Changing a nanobody against an HTH crp-type domain-containing protein

The target is an HTH crp-type domain-containing protein from Pseudomonadota, possibly a single domain of it.

Target sequence: MTSTITSLPGKNQLLAAMASAEWQQLEPDLMWEELRAGAVLHQVGTEVRHVYFPATATVSLVSSLEDGASSEVAVVGNEGMVGVCAFMGDTTALCEAIVQRPGMAYRMSTQAVLHHTRRSPAFMQKLLSYTQALFTHMAQSSACNRHHALDQQLCRWLLQHLDRQDSADMQITQERIASLLGVRREGVTNGALKLQKAGVIDYHRGHISILDREALESRTCECYSVVRRAYDKLACDHGISRHHPYRDIGHGQPALAGARRLLTA

Starting nanobody, numbered sequentially along the chain: QWQLVESGGGLVQAGGSLRLSCTASGFTVEDNVMGWYRQTAGNEREWVAFILRDGTADYADSVKGRFTISRDNAKNTVYLQMNSLKPEDTAVYYCATIDRSRGGKMSWGQGTPVTVSS

Backbone model:
């Protein structure tokens, strides 16, 4: 075994935003974990015993009704964490956390989260700033789901998930997307067909390839941009550069002088 | 006792290719998450790629499209195929796995140096 070398925080942006001294305090309580597709990290009504900081995995936060209807209220990737309730007084899960894209994450026990948030105002501040962006995400999803056309919601969903993965390919069925959007499967089928005919996506059973991201951006509603700006502001405030020219220009926001922060690899 | 042994590093011209190998003993690569990291002098260790137990591979942005992680379960070996190499790829490359006996900490091989000359 050659395990004496301590690694630095890697791909999760919240953990990467920590100063070196803070990382040294956190790292002993962080464990790598493989998150498998479909795994349930938190069940509604149960005690949250661990939180997760995704590195390459993506996790859907899902709210379900008694009759089985459901809606994805947010998606979490390497920009955030799963389990914000752990430091907000009641550790009972309010929504289901389901792994959407398999990958790696750091895991931390709820007890360790409480210890570090009490010990370190800087750590607590970063977690709360993320929680504020997550609230914006959930609030905007509620408005979008109620007031915007399904085709716009579908494009928003695709863009939000695409932002959290390294590939233009997704393993997901139209039935699952319909469940996550809280709509009938026929609507997703019709919306996906329109996008495929327009050359925006290529769909085969259980697999979607994004061919034209800019077309998705032009076809979605303002809700994608509102939520994206909240996460971009979070990254900027943490000194993480997210302003690659093609992404910023595609959202209609001019590149800011000095917005390029040094986050060297 | 298990070990990870990297090989295949060396000197290569920019634009060239190398294939790194990592042979595991004492555990099965198919049953574990395997990865590659790299480190330049004076800098923190940088993640390069993971291959999950189900075969899903993920890559750092800086190497995406140029590097491919794979495994040969019969040889208990993980590979990193590095194409279109650039001088900034110069580093010591480490094979890694999650060590469950240490509560999920990463465990590393000895490293294999790669130099890409312009």
């Amino acid at each position: 075994m050659t395990s004496t070398i301590t690694s630095l925080p890697g791909k999760n942006q919240l953990l990467a935003a920590m100063a070196s001294a803070e990382w040294q305090q956190l790292e002993p309580d962080l464990m790598w974990e493989e998150l498998r597709a479909g795994a349930v990290l938190h069940q509604v009504g149960t005690e949250v015993r661990h939180v997760y900081f995704p590195a390459t995995a993506t996790v859907s936060l899902v709210s379900s009704l008694e009759d089985g209807a459901s809606s994805e209220v947010a998606v979490v990737g390497n920009e955030g964490m799963v389990g914000v309730c752990a430091f907000m007084g009641d550790t009972t899960a309010l929504c289901e956390a389901i792994v959407q894209r398999p990958g790696m994450a750091y895991r931390m026990s709820t007890q360790a989260v409480l210890h570090h948030t009490r010990r370190s105002p800087a750590f607590m501040q970063k977690l709360l700033s993320y929680t504020q962006a997550l609230f914006t995400h959930m609030a905007q999803s509620s408005a979008c789901n109620r007031h915007h056309a399904l085709d716009q919601q579908l494009c928003r969903w695709l863009l939000q998930h695409l932002d959290r993965q390294d590939s233009a390919d997704m393993q997901i069925t139209q039935e699952r997307i319909a469940s996550l959007l809280g709509v009938r499967r026929e609507g997703v089928t019709n919306g996906a067909l329109k996008l495929q005919k327009a050359g925006v996506i290529d769909y085969h059973r259980g697999h979607i390839s994004i061919l034209d991201r800019e077309a998705l951006e032009s076809r979605t509603c303002e809700c994608y941009s509102v939520v994206r700006r909240a996460y971009d502001k979070l990254a900027c405030d943490h000194g993480i550069s997210r302003h690659h020219p093609y992404r910023d220009i595609g959202h209609g926001q001019p590149a800011l002088a000095g917005a390029r922060r040094l986050l060297t690899a | 006792q298990w070990q990870l042994v990297e090989s295949g590093g060396g000197l290569v011209q920019a634009g060239g290719s190398l294939r790194l190998s990592c042979t595991a003993s004492g555990f099965t690569v198919e049953d574990n998450v395997m990865g590659w990291y790299r480190q330049t002098a004076g800098n923190e260790r940088e993640w390069v790629a993971f291959i999950l137990r189900d075969g899903t591979a993920d890559y750092a942005d800086s190497v995406k499209g140029r590097f491919t992680i794979s495994r040969d379960n019969a040889k208990n070996t993980v590979y990193l195929q590095m194409n279109s190499l650039k001088p900034e790829d110069t580093a010591v490359y480490y094979c890694a796995t999650i060590d469950r006996s240490r509560g999920g900490k990463m465990s590393w091989g000895q490293g294999t140096p790669v130099t890409v000359s312009s």

Nothing here is measured in a binding experiment; every structure and outcome is a model's prediction.

What does G104N do, giving a side chain to a glycine in the binder's CDR3 loop?

Result: The candidate ranks far better than the starting design and becomes the template, the design on which further changes are made. Glycine forms a backbone-to-backbone hydrogen bond with target W32. Asparagine keeps it, adds a side-chain hydrogen bond to the W32 backbone and rests against target M31, probably securing the loop along this strand.

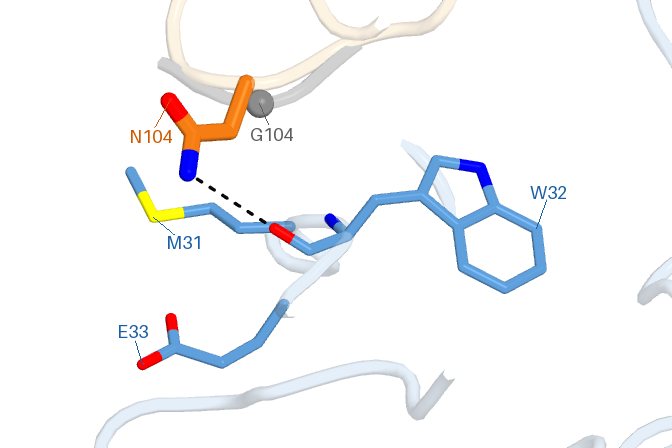
G104N beside target M31, W32 and E33, with the old side chain gray, the new one orange and target residues blue. Here and below, any dashes link polar atoms that lie close in one sampled model; the description keeps to bonds found in a majority of the models.

How does I98V fare, shortening a CDR3 side chain by one carbon?

Result: It scores far below the template. Isoleucine lies against both W32 and M104 of the target, whereas valine reaches only W32. Thinner coverage of this hydrophobic patch may be the cost in this template, which keeps I98.

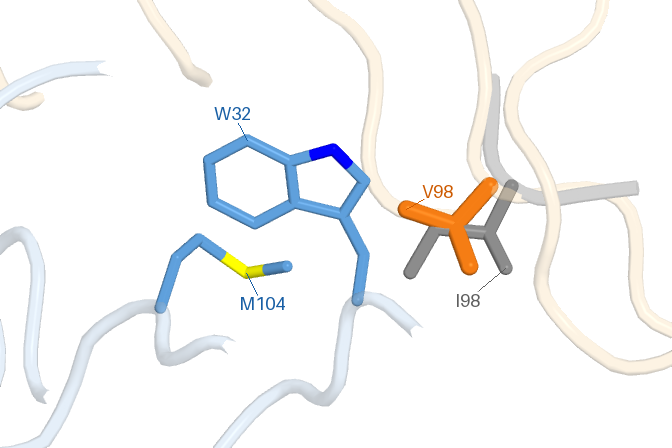
I98V with target W32 and M104.

In CDR2, what follows from R53K, which trades one positive residue for another?

Result: By the model, this candidate is far less likely to bind, and it is dropped. Like arginine, lysine touches target E34, makes a salt bridge and a backbone hydrogen bond with it, and sits near the positive target R36. These local contacts do not explain the difference. The binder does shift, however, and its E44, R45 and K105 lose their packing against target L8, I5 and P28, respectively.

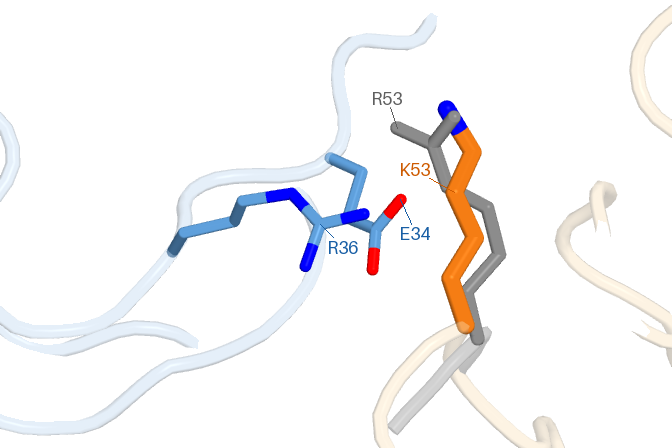
R53K near target E34 and R36.

What about S107Q, a longer polar side chain in CDR3?

Result: It ranks far worse, so serine stays. Neither residue has a lasting contact with the target, which leaves the cause unclear. Yet the binder moves: its N104 loses the backbone-to-backbone bond with target W32, its I98 leaves target M104, and its E44 leaves target L8.

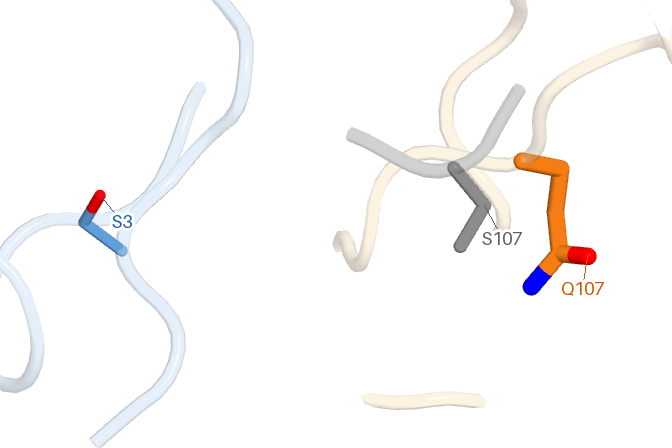
S107Q shown with target S3.

Suppose L52H puts a polar ring into CDR2. What happens?

Result: The candidate scores far below the template and is set aside. Leucine nestles among target E34, P102, G103 and M104. With histidine, the model cannot place the binder reliably, suggesting that a flat, polar ring fits this spot poorly.

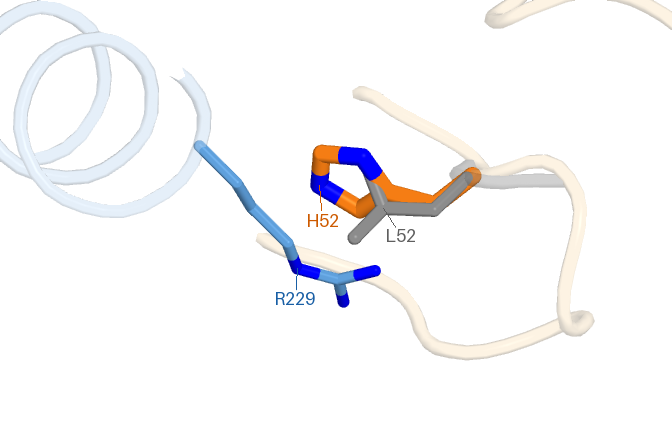
L52H with target R229, the template superimposed on the candidate's pose.

What is the effect of D58S, which removes a negative charge from CDR2?

Result: This candidate ranks better and is the new template. Aspartate touches and hydrogen-bonds to target T56 and forms a salt bridge with target R101, while serine simply rests against T56. In the starting design, aspartate also lies near the negative target D166. Repulsion, or the cost of stripping water from a charge, may outweigh its bonds.

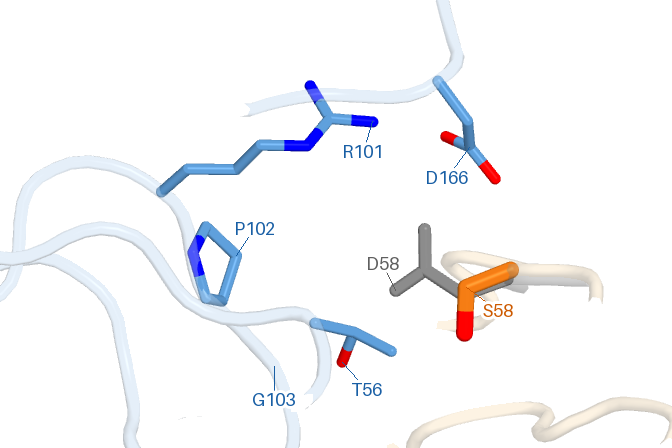
D58S among target T56, R101, P102, G103 and D166.

And F50V, replacing an aromatic ring in CDR2 with a small branched group?

Result: Binding is far less likely, by the model, and F50 remains. Phenylalanine lies across target W32 and M104, but the valine candidate has no dependable predicted placement. Valine is hydrophobic too, so the missing property is probably the ring's reach or shape.

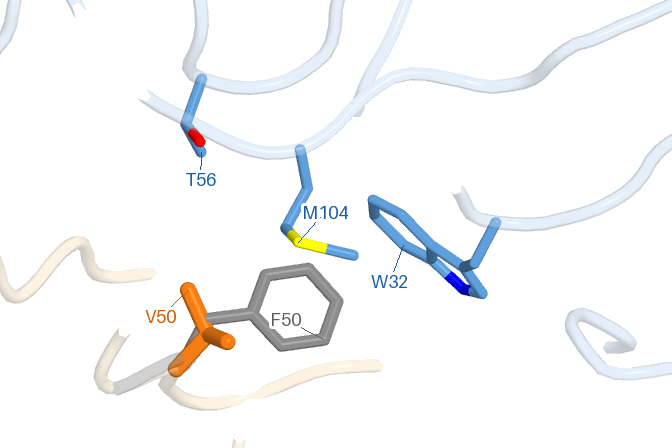
F50V with target W32, T56 and M104.

What comes of making I98N and G103H together in CDR3?

Result: The pair ranks far worse and is discarded. In the template, I98 meets target W32 and M104, while the binder's G103 only grazes target M31. After the changes, the binder's position is uncertain. A polar amide may suit the hydrophobic patch badly, or the loop may need glycine's flexibility; this candidate cannot separate the two.

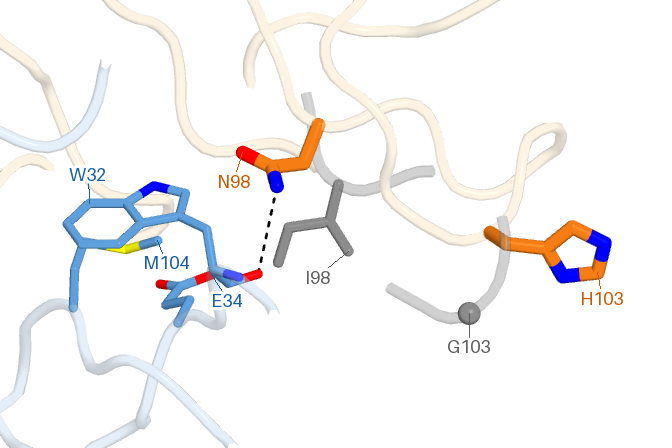
I98N and G103H with target W32, E34 and M104.

How does a CDR2 pair, F50I and D54M, compare with the template?

Result: It scores far below, and neither change is kept. The binder gives up the ring that covers target W32 and M104, along with an aspartate that just brushes target P102, and the model finds no convincing arrangement for the complex. Loss of the ring would agree with F50V, though D54M may contribute.

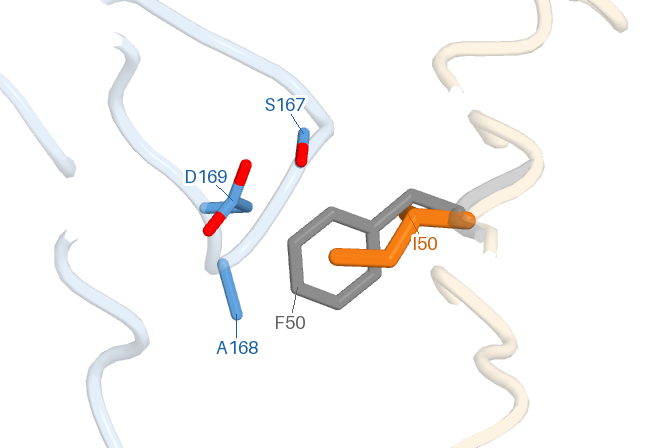
F50I with target S167, A168 and D169, the template superimposed on the candidate's pose.

What if R53T in CDR2 is combined with I98V in CDR3?

Result: The candidate is more likely to bind, by the model, and both changes enter the template. Threonine keeps the packing and backbone hydrogen bond with target E34, replaces the salt bridge with a side-chain hydrogen bond, and removes a positive charge from beside target R36. Valine again touches target W32 without reaching M104, and binder W108 gains contact with target S7. Since I98V alone does badly in an earlier template, threonine is a plausible source of the gain, but it is not tested alone.

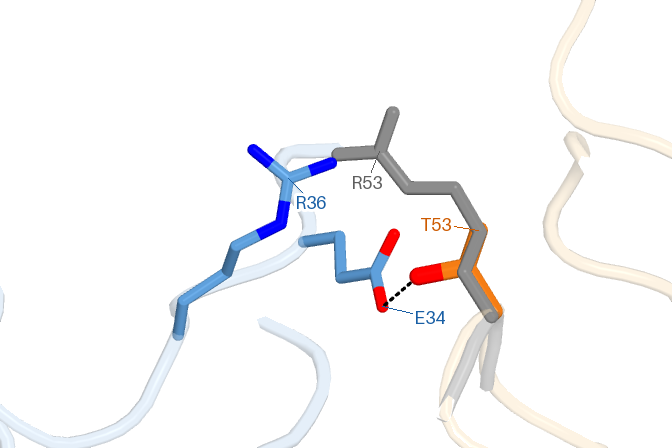
R53T beside target E34 and R36.

In this new setting, what does S58D do, returning aspartate to CDR2?

Result: It ranks worse, and serine is retained. The hydrogen bond to target T56 and the salt bridge with target R101 return, but binder Y37 and W108 come away from target S7, and binder K105 from target M31. A local salt bridge need not improve the interface as a whole.

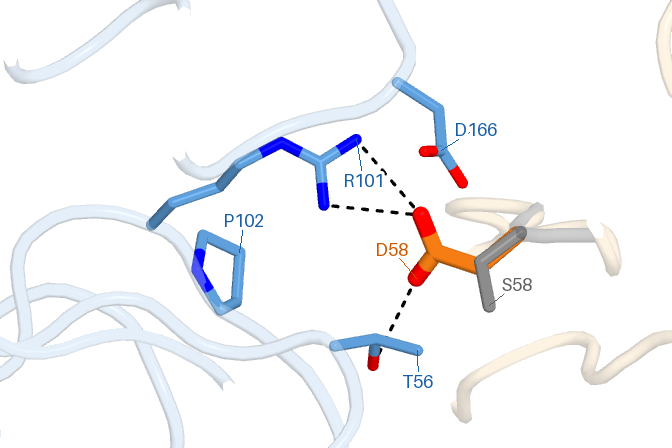
S58D among target T56, R101, P102 and D166.

How does the model judge T53L, a larger, nonpolar residue in CDR2?

Result: It scores far below the template, which keeps threonine. Leucine preserves the packing and backbone hydrogen bond with target E34 but has no hydroxyl to offer its carboxylate, a likely reason for the drop. Binder D61 also loses its hydrogen bond to target H243.

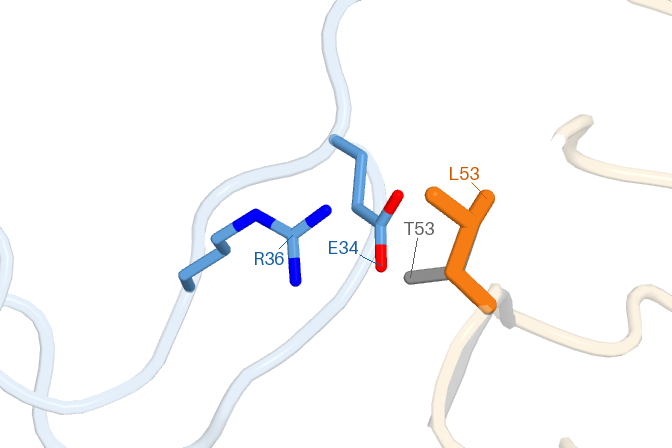
T53L near target E34 and R36.

Over in CDR1, what does the extra carbon of V33L bring?

Result: The candidate ranks far worse and is not kept. Valine touches target E34 and M104, while leucine meets only M104. The framework contacts rearrange too: binder Y37 replaces E44 against target L8, binder R45 moves its backbone hydrogen bond from target L8 to S7, and binder D61 loses its bond to target H243. The longer side chain may disturb how the binder sits.

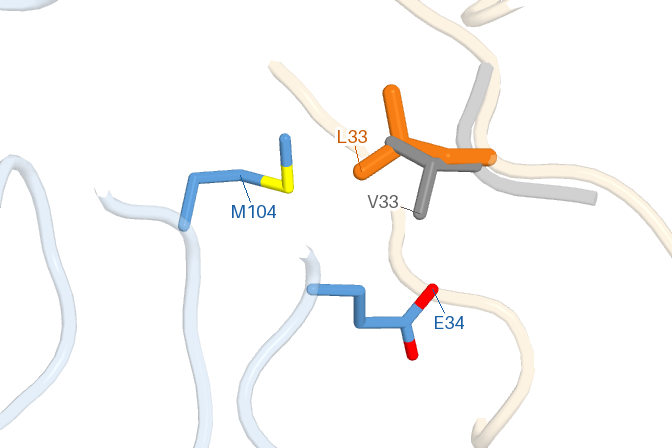
V33L with target E34 and M104.

What happens when CDR2 takes both L52V and S58N?

Result: By the model, the pair is far less likely to bind, so the template stands. Valine still touches target E34 and M104 but falls short of P102 and G103. Asparagine rests against target T56, as serine does. Binder W47 trades target T56 for G10, and binder D61 loses its hydrogen bond to target H243. The shorter reach at position 52 is a reasonable suspect, although neither change is isolated.

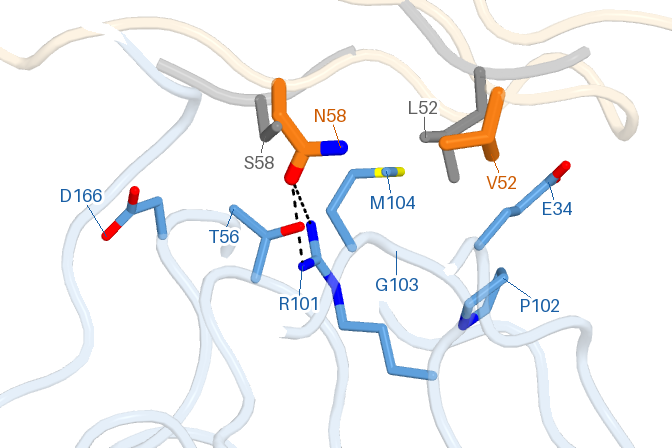
L52V and S58N with target E34, T56, P102, G103 and M104.

Where does S58Y land, with its large aromatic side chain in CDR2?

Result: It scores below the template and is left behind. Tyrosine keeps serine's contact with target T56, reaches target G103 and hydrogen-bonds to the backbone of target P102. Meanwhile, binder W47 loses T56 and binder K105 loses its hydrogen bond to the backbone of target P28. The ring may win its contacts at the expense of others.

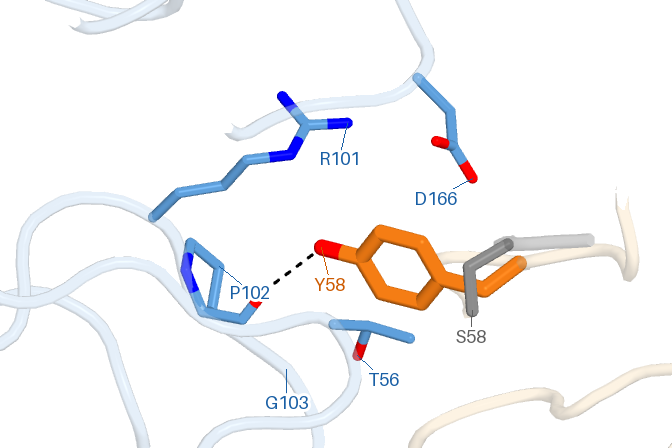
S58Y among target T56, R101, P102, G103 and D166.

What do V98L and K105R do together, each enlarging a CDR3 residue?

Result: They rank far worse, and neither is adopted. Leucine adds target M104 to valine's contact with W32. Arginine keeps lysine's salt bridge with target E27 and its bond to the P28 backbone, but loses the bonds to the E27 and L30 backbones and the packing against P28 and M31. The binder shifts, giving up framework contacts with target S7 and L8. Lysine's compact tip may fit these backbone oxygens better, though leucine could share the blame.

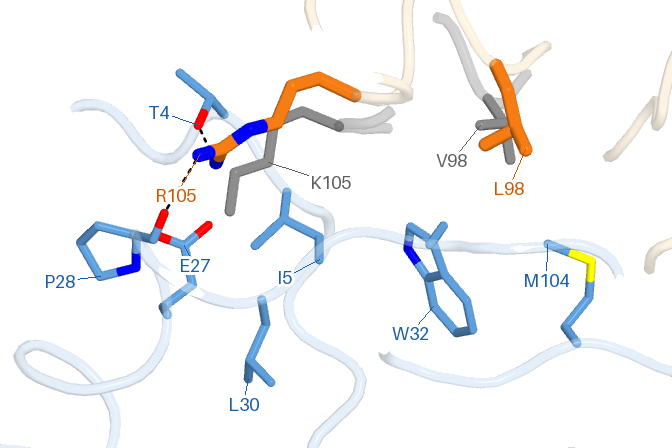
V98L and K105R with target E27, P28, L30, W32 and M104.

And T53H, exchanging a CDR2 hydroxyl for an imidazole ring?

Result: The candidate scores far below the template, so threonine stays. Histidine touches target E34 and hydrogen-bonds to it through its side chain, but loses threonine's backbone hydrogen bond and now leans against target R36. Its bulk may hold the binder's backbone away from the strand.

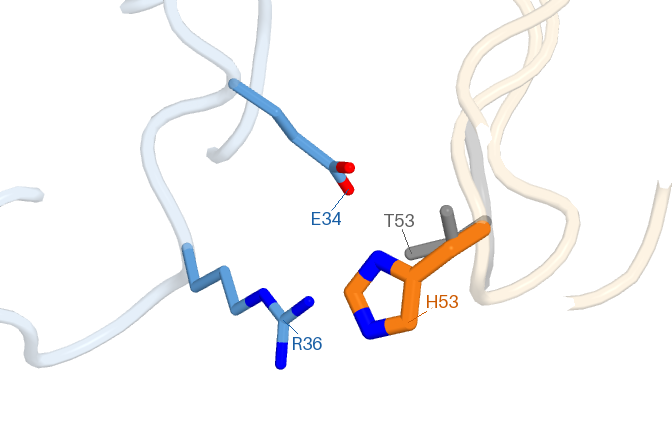
T53H beside target E34 and R36.

The best design overall carries R53T, D58S, I98V and G104N. It ranks far better than the start, and its interface is predicted with confidence.

Final sequence: QWQLVESGGGLVQAGGSLRLSCTASGFTVEDNVMGWYRQTAGNEREWVAFILTDGTASYADSVKGRFTISRDNAKNTVYLQMNSLKPEDTAVYYCATVDRSRGNKMSWGQGTPVTVSS

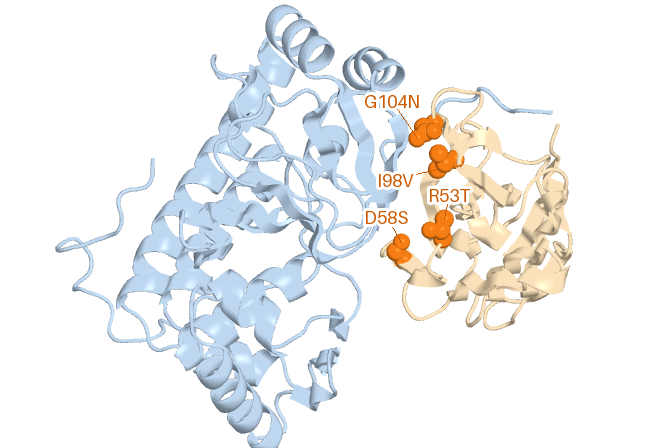
The whole final complex, with the target pale blue, the binder pale orange and side chains that differ from the start as orange spheres.

What, then, does this target want from a binder? The predictions favor hydrophobic cover over target W32 and M104, supplied by binder V33, F50, L52, V98 and M106. They prefer compact valine at 33, the aromatic ring at 50, and leucine at 52, long enough to reach target P102 and G103. Position 98 takes isoleucine or valine depending on context, with valine succeeding only alongside T53.

Around that patch, the predictions favor closely fitted polar residues on the binder: N104 bonding to the backbone of target W32, T53 to target E34, and K105 to target E27 and the nearby backbone, with a small, neutral S58 against target T56. The binder's framework residues Y37, E44, R45 and W108 meet the target's N-terminal loop, and several poorer candidates lose contacts there.

The model disfavors histidine at binder position 52, loss of the ring at 50, and added bulk at 33, 53 or 58. It also cautions against assuming that a conservative change is harmless, or that a new salt bridge is worth the contacts lost elsewhere.